Edits to a minibinder against a Thermoprotei PNKP phosphatase domain-containing protein

The target is a polynucleotide kinase (PNKP) phosphatase domain-containing protein from Thermoprotei.

Target sequence: MVKAIVVDLDGVLFDVSERIRRCLEEVGVDDLSKADSKQRRRFWNLFLSPKYMYLDRPNLDVVAHVKLMKRSGYRIIIVTGRVEETQKYATLNQLRRYEIPVDEIYFRKKGDYRKDYELKLEVIRHLLDVGYEIEEVWDDSERVIEALKNILPNTKLVLYRNPIAEYRVRGR

Starting binder sequence: MSEIIVIDADDPESWLKLILRILKNNSPDPSKQEEYQQLIAEIEELLKRFRNGDDPEKAMKKYQKLKERISKFFQ

Co-folded model of the target and the binder:
Amino acid sequence: MVKAIVVDLDGVLFDVSERIRRCLEEVGVDDLSKADSKQRRRFWNLFLSPKYMYLDRPNLDVVAHVKLMKRSGYRIIIVTGRVEETQKYATLNQLRRYEIPVDEIYFRKKGDYRKDYELKLEVIRHLLDVGYEIEEVWDDSERVIEALKNILPNTKLVLYRNPIAEYRVRGR
Amino acid sequence: MSEIIVIDADDPESWLKLILRILKNNSPDPSKQEEYQQLIAEIEELLKRFRNGDDPEKAMKKYQKLKERISKFFQ
Repeated sequence: MVKAIVVDLDGVLFDVSERIRRCLEEVGVDDLSKADSKQRRRFWNLFLSPKYMYLDRPNLDVVAHVKLMKRSGYRIIIVTGRVEETQKYATLNQLRRYEIPVDEIYFRKKGDYRKDYELKLEVIRHLLDVGYEIEEVWDDSERVIEALKNILPNTKLVLYRNPIAEYRVRGR
Repeated sequence: MSEIIVIDADDPESWLKLILRILKNNSPDPSKQEEYQQLIAEIEELLKRFRNGDDPEKAMKKYQKLKERISKFFQ
């Protein structure tokens, strides 16, 4: 049985608060909750593009943890809501730049509008089916953690919180 | 049921406790055993400082250096 950990990118390995702030600024709203449907669509188009990903910064505690786990014999599996067709290249460059070890990475496909927890649950089930023993799952979403409780009884579910300034997008 | 662990980026104790569990449950290469034990001892000392509330600015500086050291030790 191959041992692994599963780690999210946005809000876990990376602080994306500056990308969010810049996208909100360009759309012309202070907060996504105040945006109309056109402004929300434009925000997501920008946020899910590579345009402002250079503003992302790694969370160094998470990076250190991932390196420890890799050295301890665990495969590092990234499961992200980032869009493969628009964000894969920029994502791989970030991982290389910050020397983050990765064995497998699963992206959202363009046009797949399912909620993050639905996509992540599907990937987790796949990992179990192929024979992974998942030691930890790291996510910043309570909804994802709740969805996984019933299918991962022997896994540490790590809710990572970064209580950042008011610029953070709600519901992320 | 699954164990849920909350890690707050602004609460060093939360992450340090998890790292300490992992280090104590694993064995290093023999060539790195002394440094490995020193790392465990440093984490234990830092946890005590945070729990006691002793000189929180100095403890936070040590925490930031420790994160960097752990990253280098495993690279």

All structures and binding outcomes described here are computational predictions, and none has been measured.

1. With valine in place of Ile5 and histidine in place of Leu18, predicted binding is improved over the starting binder. Val5 keeps its strand's backbone hydrogen bonds to target Leu157 and Leu159. His18, in the first helix, still lies against target Trp138 but exchanges contact with His65 for a hydrogen bond to Asp61. That polar pairing may help, although the edits come together and the binder also shifts position. This candidate becomes the incumbent.

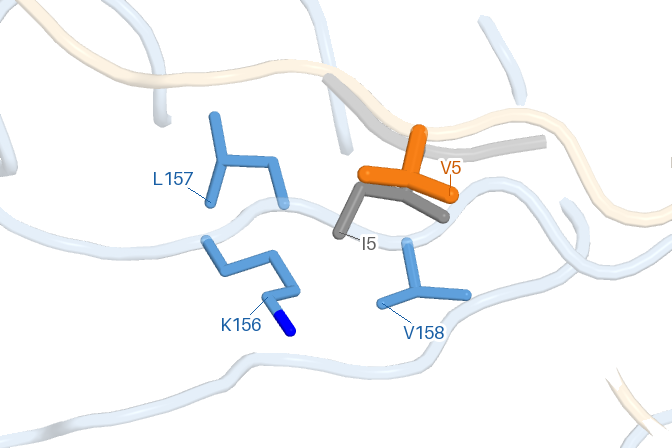
Valine (orange) in place of Ile5 (gray), with target Lys156, Leu157 and Val158 (blue). These views use one predicted model apiece and draw its polar contacts as dashes; some don't hold up in repeat predictions, and the text doesn't count them.

2. Tryptophan in place of Met1 and tyrosine in place of Ile7 give a large predicted loss. In the incumbent, Met1 only grazes target Pro153, whereas Ile7 nestles against Trp138, Val158 and Tyr160. The candidate cannot be placed reliably on the target, perhaps because tyrosine fits that site poorly. Neither edit is kept.

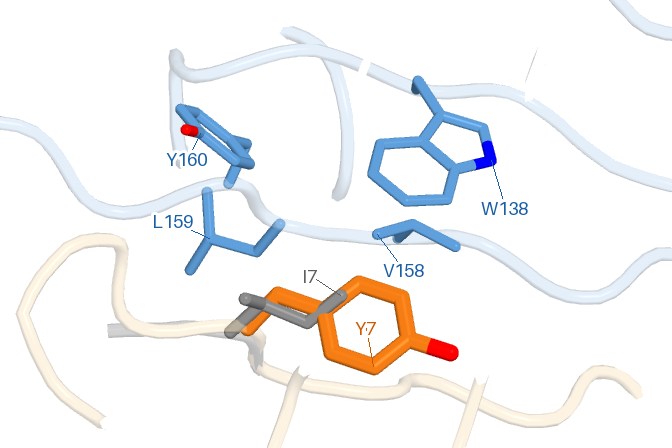
Tyrosine in place of Ile7, with target Trp138, Val158 and Tyr160.

3. The calculation favors asparagine in place of Glu3 together with threonine in place of Asn26. Both sit in loops. Asn3 retains the backbone pairing with target Leu157 and adds hydrogen bonds to the backbone of Leu152 and Thr155, while Thr26 gives up a hydrogen bond to target Arg71. An amide can donate hydrogen bonds where a carboxylate cannot, a plausible but unisolated source of the gain. Both edits enter the incumbent.

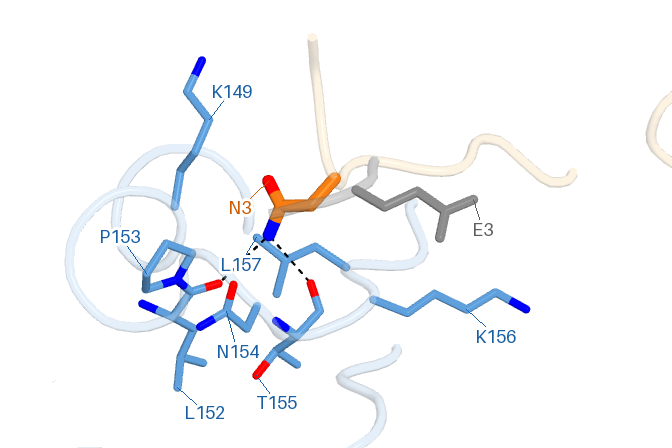
Asparagine in place of Glu3, with target Leu152, Thr155 and Leu157.

4. Phenylalanine in place of Ile19, with leucine in place of Ile22, is predicted to be very harmful. On the first helix, Phe19 presses against target Asp61, which Ile19 hardly reaches, and Leu22 preserves contact with Asp61 and His65. Elsewhere, binder Ala9, Trp15 and Asn25 lose their packing against target Asn162, Asp61 and Leu68, respectively. The edits may disturb how the helix sits, and the incumbent stands.

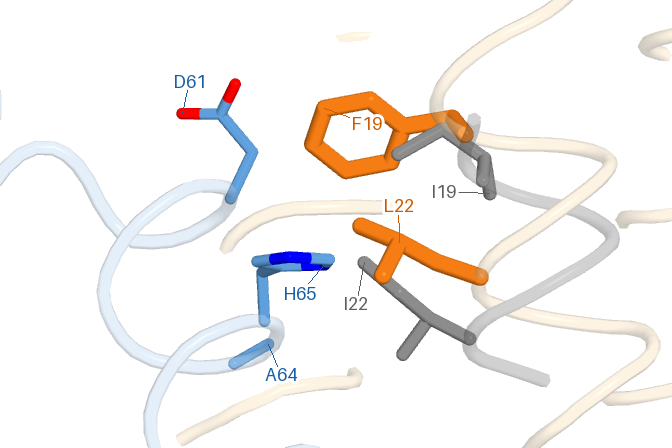
Phenylalanine in place of Ile19 and leucine in place of Ile22, with target Asp61, Ala64 and His65.

5. A candidate with leucine in place of both Ile22 and Phe74 is expected to be a stronger binder, and becomes the incumbent. Leu22 reaches target Ala64 as well as Asp61 and His65. Leu74, in the third helix, stays on target Leu60 and trades Ala64 for Asp61. The two leucines may fit this target helix better as a pair, which casts suspicion on Phe19 in candidate 4.

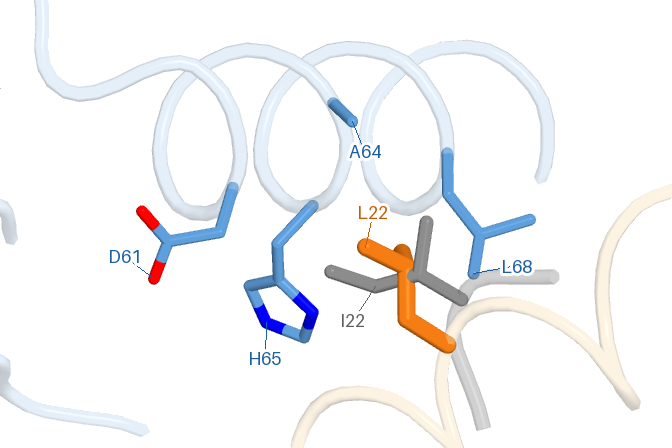
Leucine in place of Ile22, with target Asp61, Ala64, His65 and Leu68.

6. Predicted binding is reduced by tryptophan in place of both Asp10 and Asn25. The original residues make only marginal contact. Trp10, in a loop, hydrogen-bonds to the backbone of target Asn162 and rests on Pro163, while Trp25, in the first helix, covers target His65, Leu68 and Met69. These added contacts do not explain the loss, and both edits are dropped.

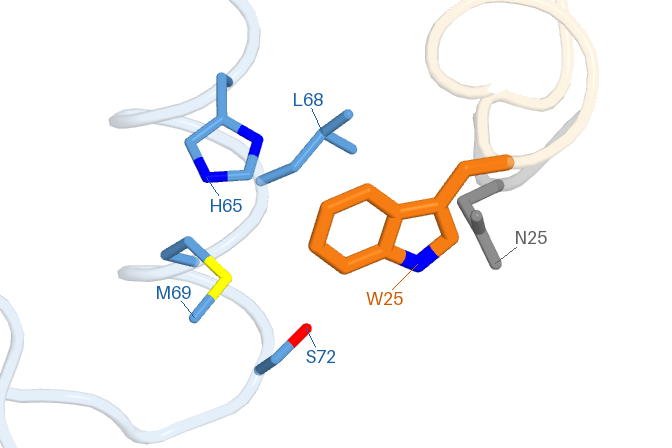
Tryptophan in place of Asn25, with target His65, Leu68 and Met69.

7. Arginine in place of Asn25, with methionine in place of Phe73, is disfavored by the calculation. Arg25 makes fuller contact with target Leu68, and neither side chain at position 73, in the third helix, engages the target consistently. The cause is unclear, but enlarging residue 25 again brings no evident benefit. The incumbent remains.

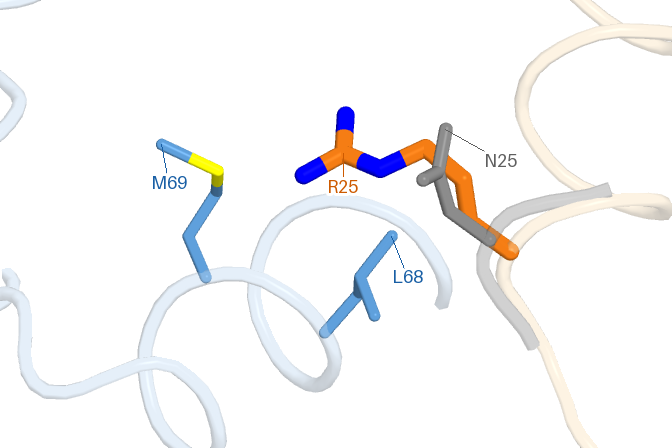
Arginine in place of Asn25, with target Leu68 and Met69.

8. Threonine in place of Val6 and leucine in place of Ala9 produce a predicted loss and are not retained. Residue 6 moves its contact from target Leu159 to Arg161. Just beyond the strand, Leu9 loses both alanine's backbone hydrogen bond to target Arg161 and its packing against Asn162. A small side chain may be what lets this loop approach closely.

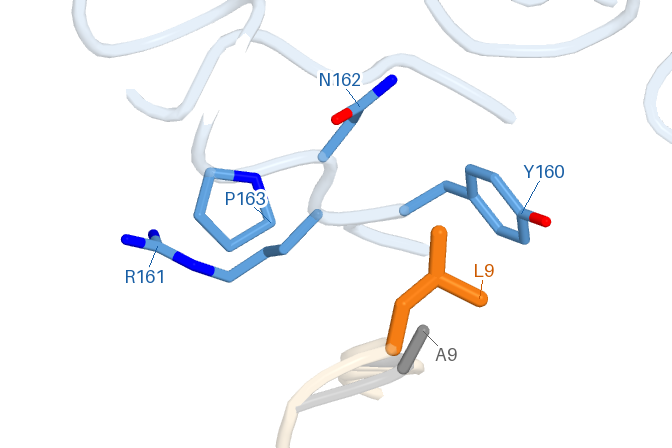
Leucine in place of Ala9, with target Tyr160, Arg161 and Asn162.

9. With valine in place of Ile4 and phenylalanine in place of His18, predicted binding is essentially unchanged. Val4 meets the same target residues, Ile145, Lys149 and Leu157. Phe18 forfeits the hydrogen bond to target Asp61 but adds contact with His65, and binder Trp15 now bonds to Asp61. These changes may offset one another. The incumbent is kept.

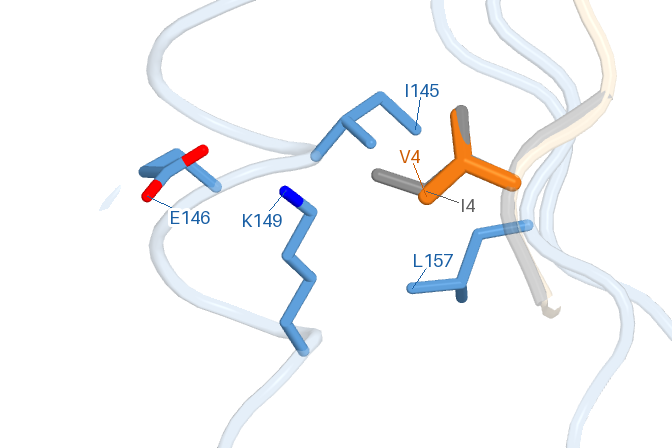
Valine in place of Ile4, with target Ile145, Lys149 and Leu157.

10. Threonine in place of Val6 and phenylalanine in place of Ile19 are expected to make a much weaker binder. Thr6 has little contact left with target Leu159, and Phe19 again lies on target Asp61. Both candidates with Phe19 fare badly, suggesting that a bulky nonpolar ring is unwelcome beside this carboxylate. The edits are discarded.

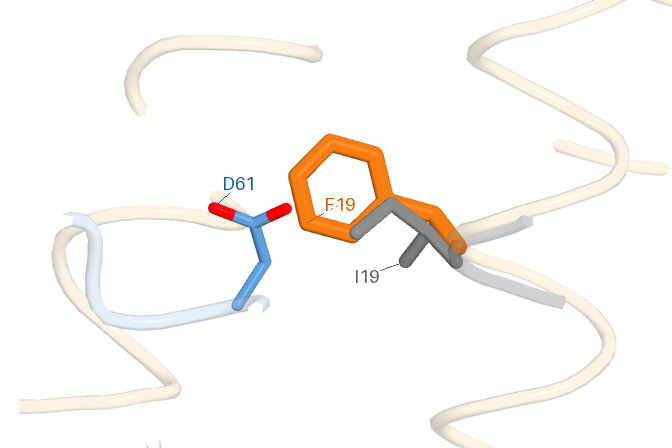
Phenylalanine in place of Ile19, with target Asp61.

11. Methionine in place of Ile7, with isoleucine in place of Leu74, is strongly disfavored by the calculation. Both residues keep their target partners, but the backbone hydrogen bond from binder Ala9 to target Arg161 disappears. The longer methionine may displace the end of the strand, or the β-branched isoleucine may suit the third helix less well. The incumbent stays.

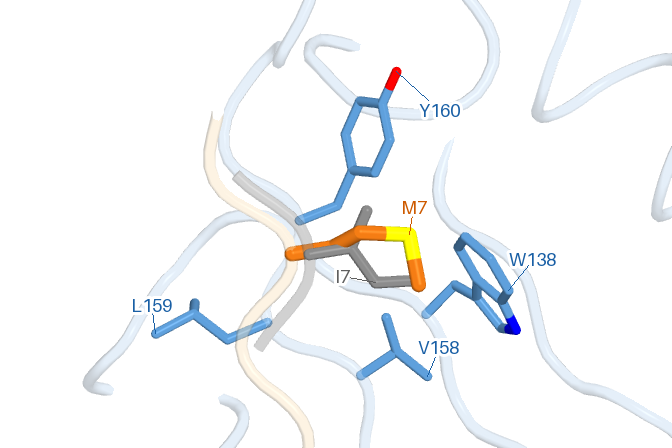
Methionine in place of Ile7, with target Trp138, Val158 and Tyr160.

12. Phenylalanine in place of Ile7 and isoleucine in place of Leu74 sharply reduce predicted binding and are set aside. No dependable bound arrangement emerges. Candidate 11 has one and differs only at position 7, so the rigid ring probably fits poorly among target Trp138, Val158 and Tyr160.

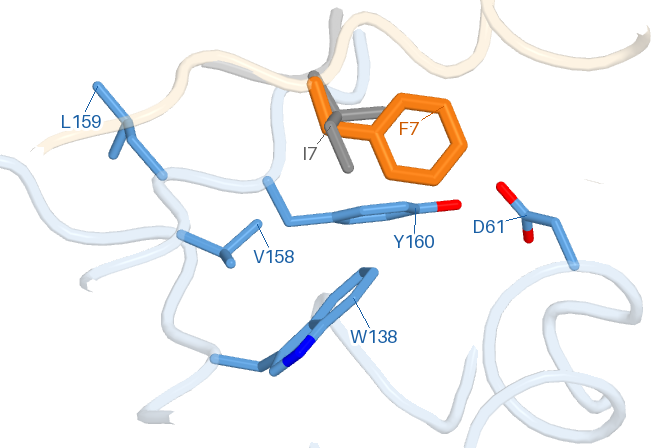
Phenylalanine in place of Ile7, with target Trp138, Val158 and Tyr160.

13. Isoleucine in place of Asn3, with tryptophan in place of Val6, is predicted to be harmful. Ile3 pairs through its backbone with target Thr155 and Leu157, but its side chain cannot make asparagine's hydrogen bonds. Trp6, despite its size, contacts only target Leu159, as valine does. Either the missing amide or the added bulk could be responsible, and neither edit is adopted.

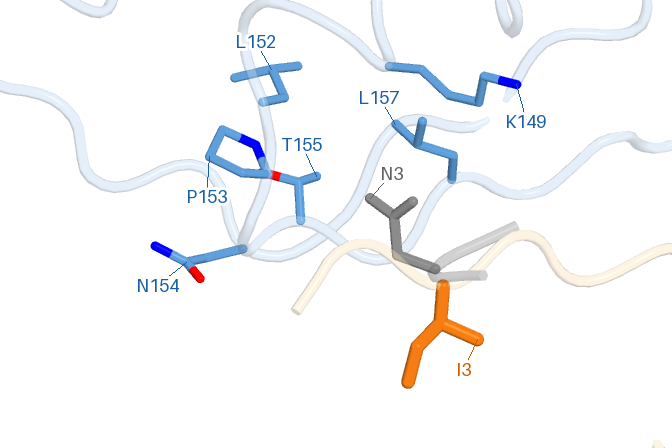
Isoleucine in place of Asn3, with target Leu152, Thr155 and Leu157.

14. Valine in place of Ile4 and threonine in place of Val6 are predicted to be harmless, with no clear gain to displace the incumbent. Val4 retains target Ile145, Lys149 and Leu157, while Thr6 only brushes target Leu159. This tolerance of threonine points to Leu9 and Phe19 as the likelier causes of the losses in candidates 8 and 10.

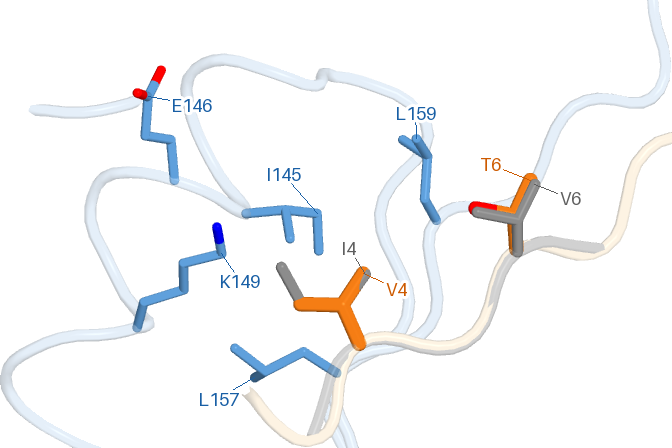
Valine in place of Ile4 and threonine in place of Val6, with target Ile145, Lys149, Leu157 and Leu159.

15. Glycine in place of Ile7 and lysine in place of Leu74 bring a large predicted loss, and the incumbent holds. The binder's placement is too uncertain to assign contacts. Glycine removes the side chain that meets target Trp138, Val158 and Tyr160, and lysine puts a charge where leucine meets target Leu60, so either could contribute.

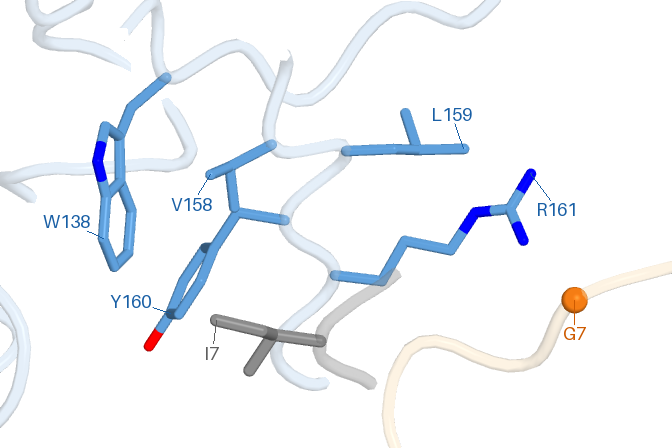
Glycine in place of Ile7, overlaid on the incumbent's pose, with target Trp138, Val158 and Tyr160.

The best design overall is candidate 5, which carries Asn3, Val5, His18, Leu22, Thr26 and Leu74. Its interface is modelled with confidence, and its predicted binding is greatly improved over the start.

Final binder sequence: MSNIVVIDADDPESWLKHILRLLKNTSPDPSKQEEYQQLIAEIEELLKRFRNGDDPEKAMKKYQKLKERISKFLQ

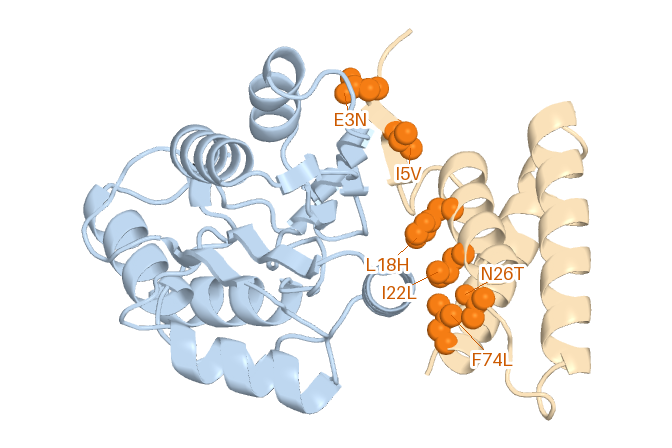
The final complex, with the target pale blue, the binder pale orange and side chains that differ from the start as orange spheres.

The predictions favor a binder that pairs with the target's strand at Leu157, Leu159 and Arg161 through the backbone of binder residues 3, 5, 7 and 9. Along this segment they favor asparagine at 3, isoleucine or valine at 4, valine at 5, valine or threonine at 6, isoleucine at 7 and a small residue at 9. Against the target helix spanning Leu60 to His65, they favor leucines at binder positions 22 and 74, with histidine or phenylalanine at 18 beside target Asp61 and Trp138. Because the edits come in pairs, these individual preferences are inferences. On the same basis, the predictions argue against aromatic residues, methionine or glycine at 7, leucine at 9, phenylalanine at 19 and large side chains at 25.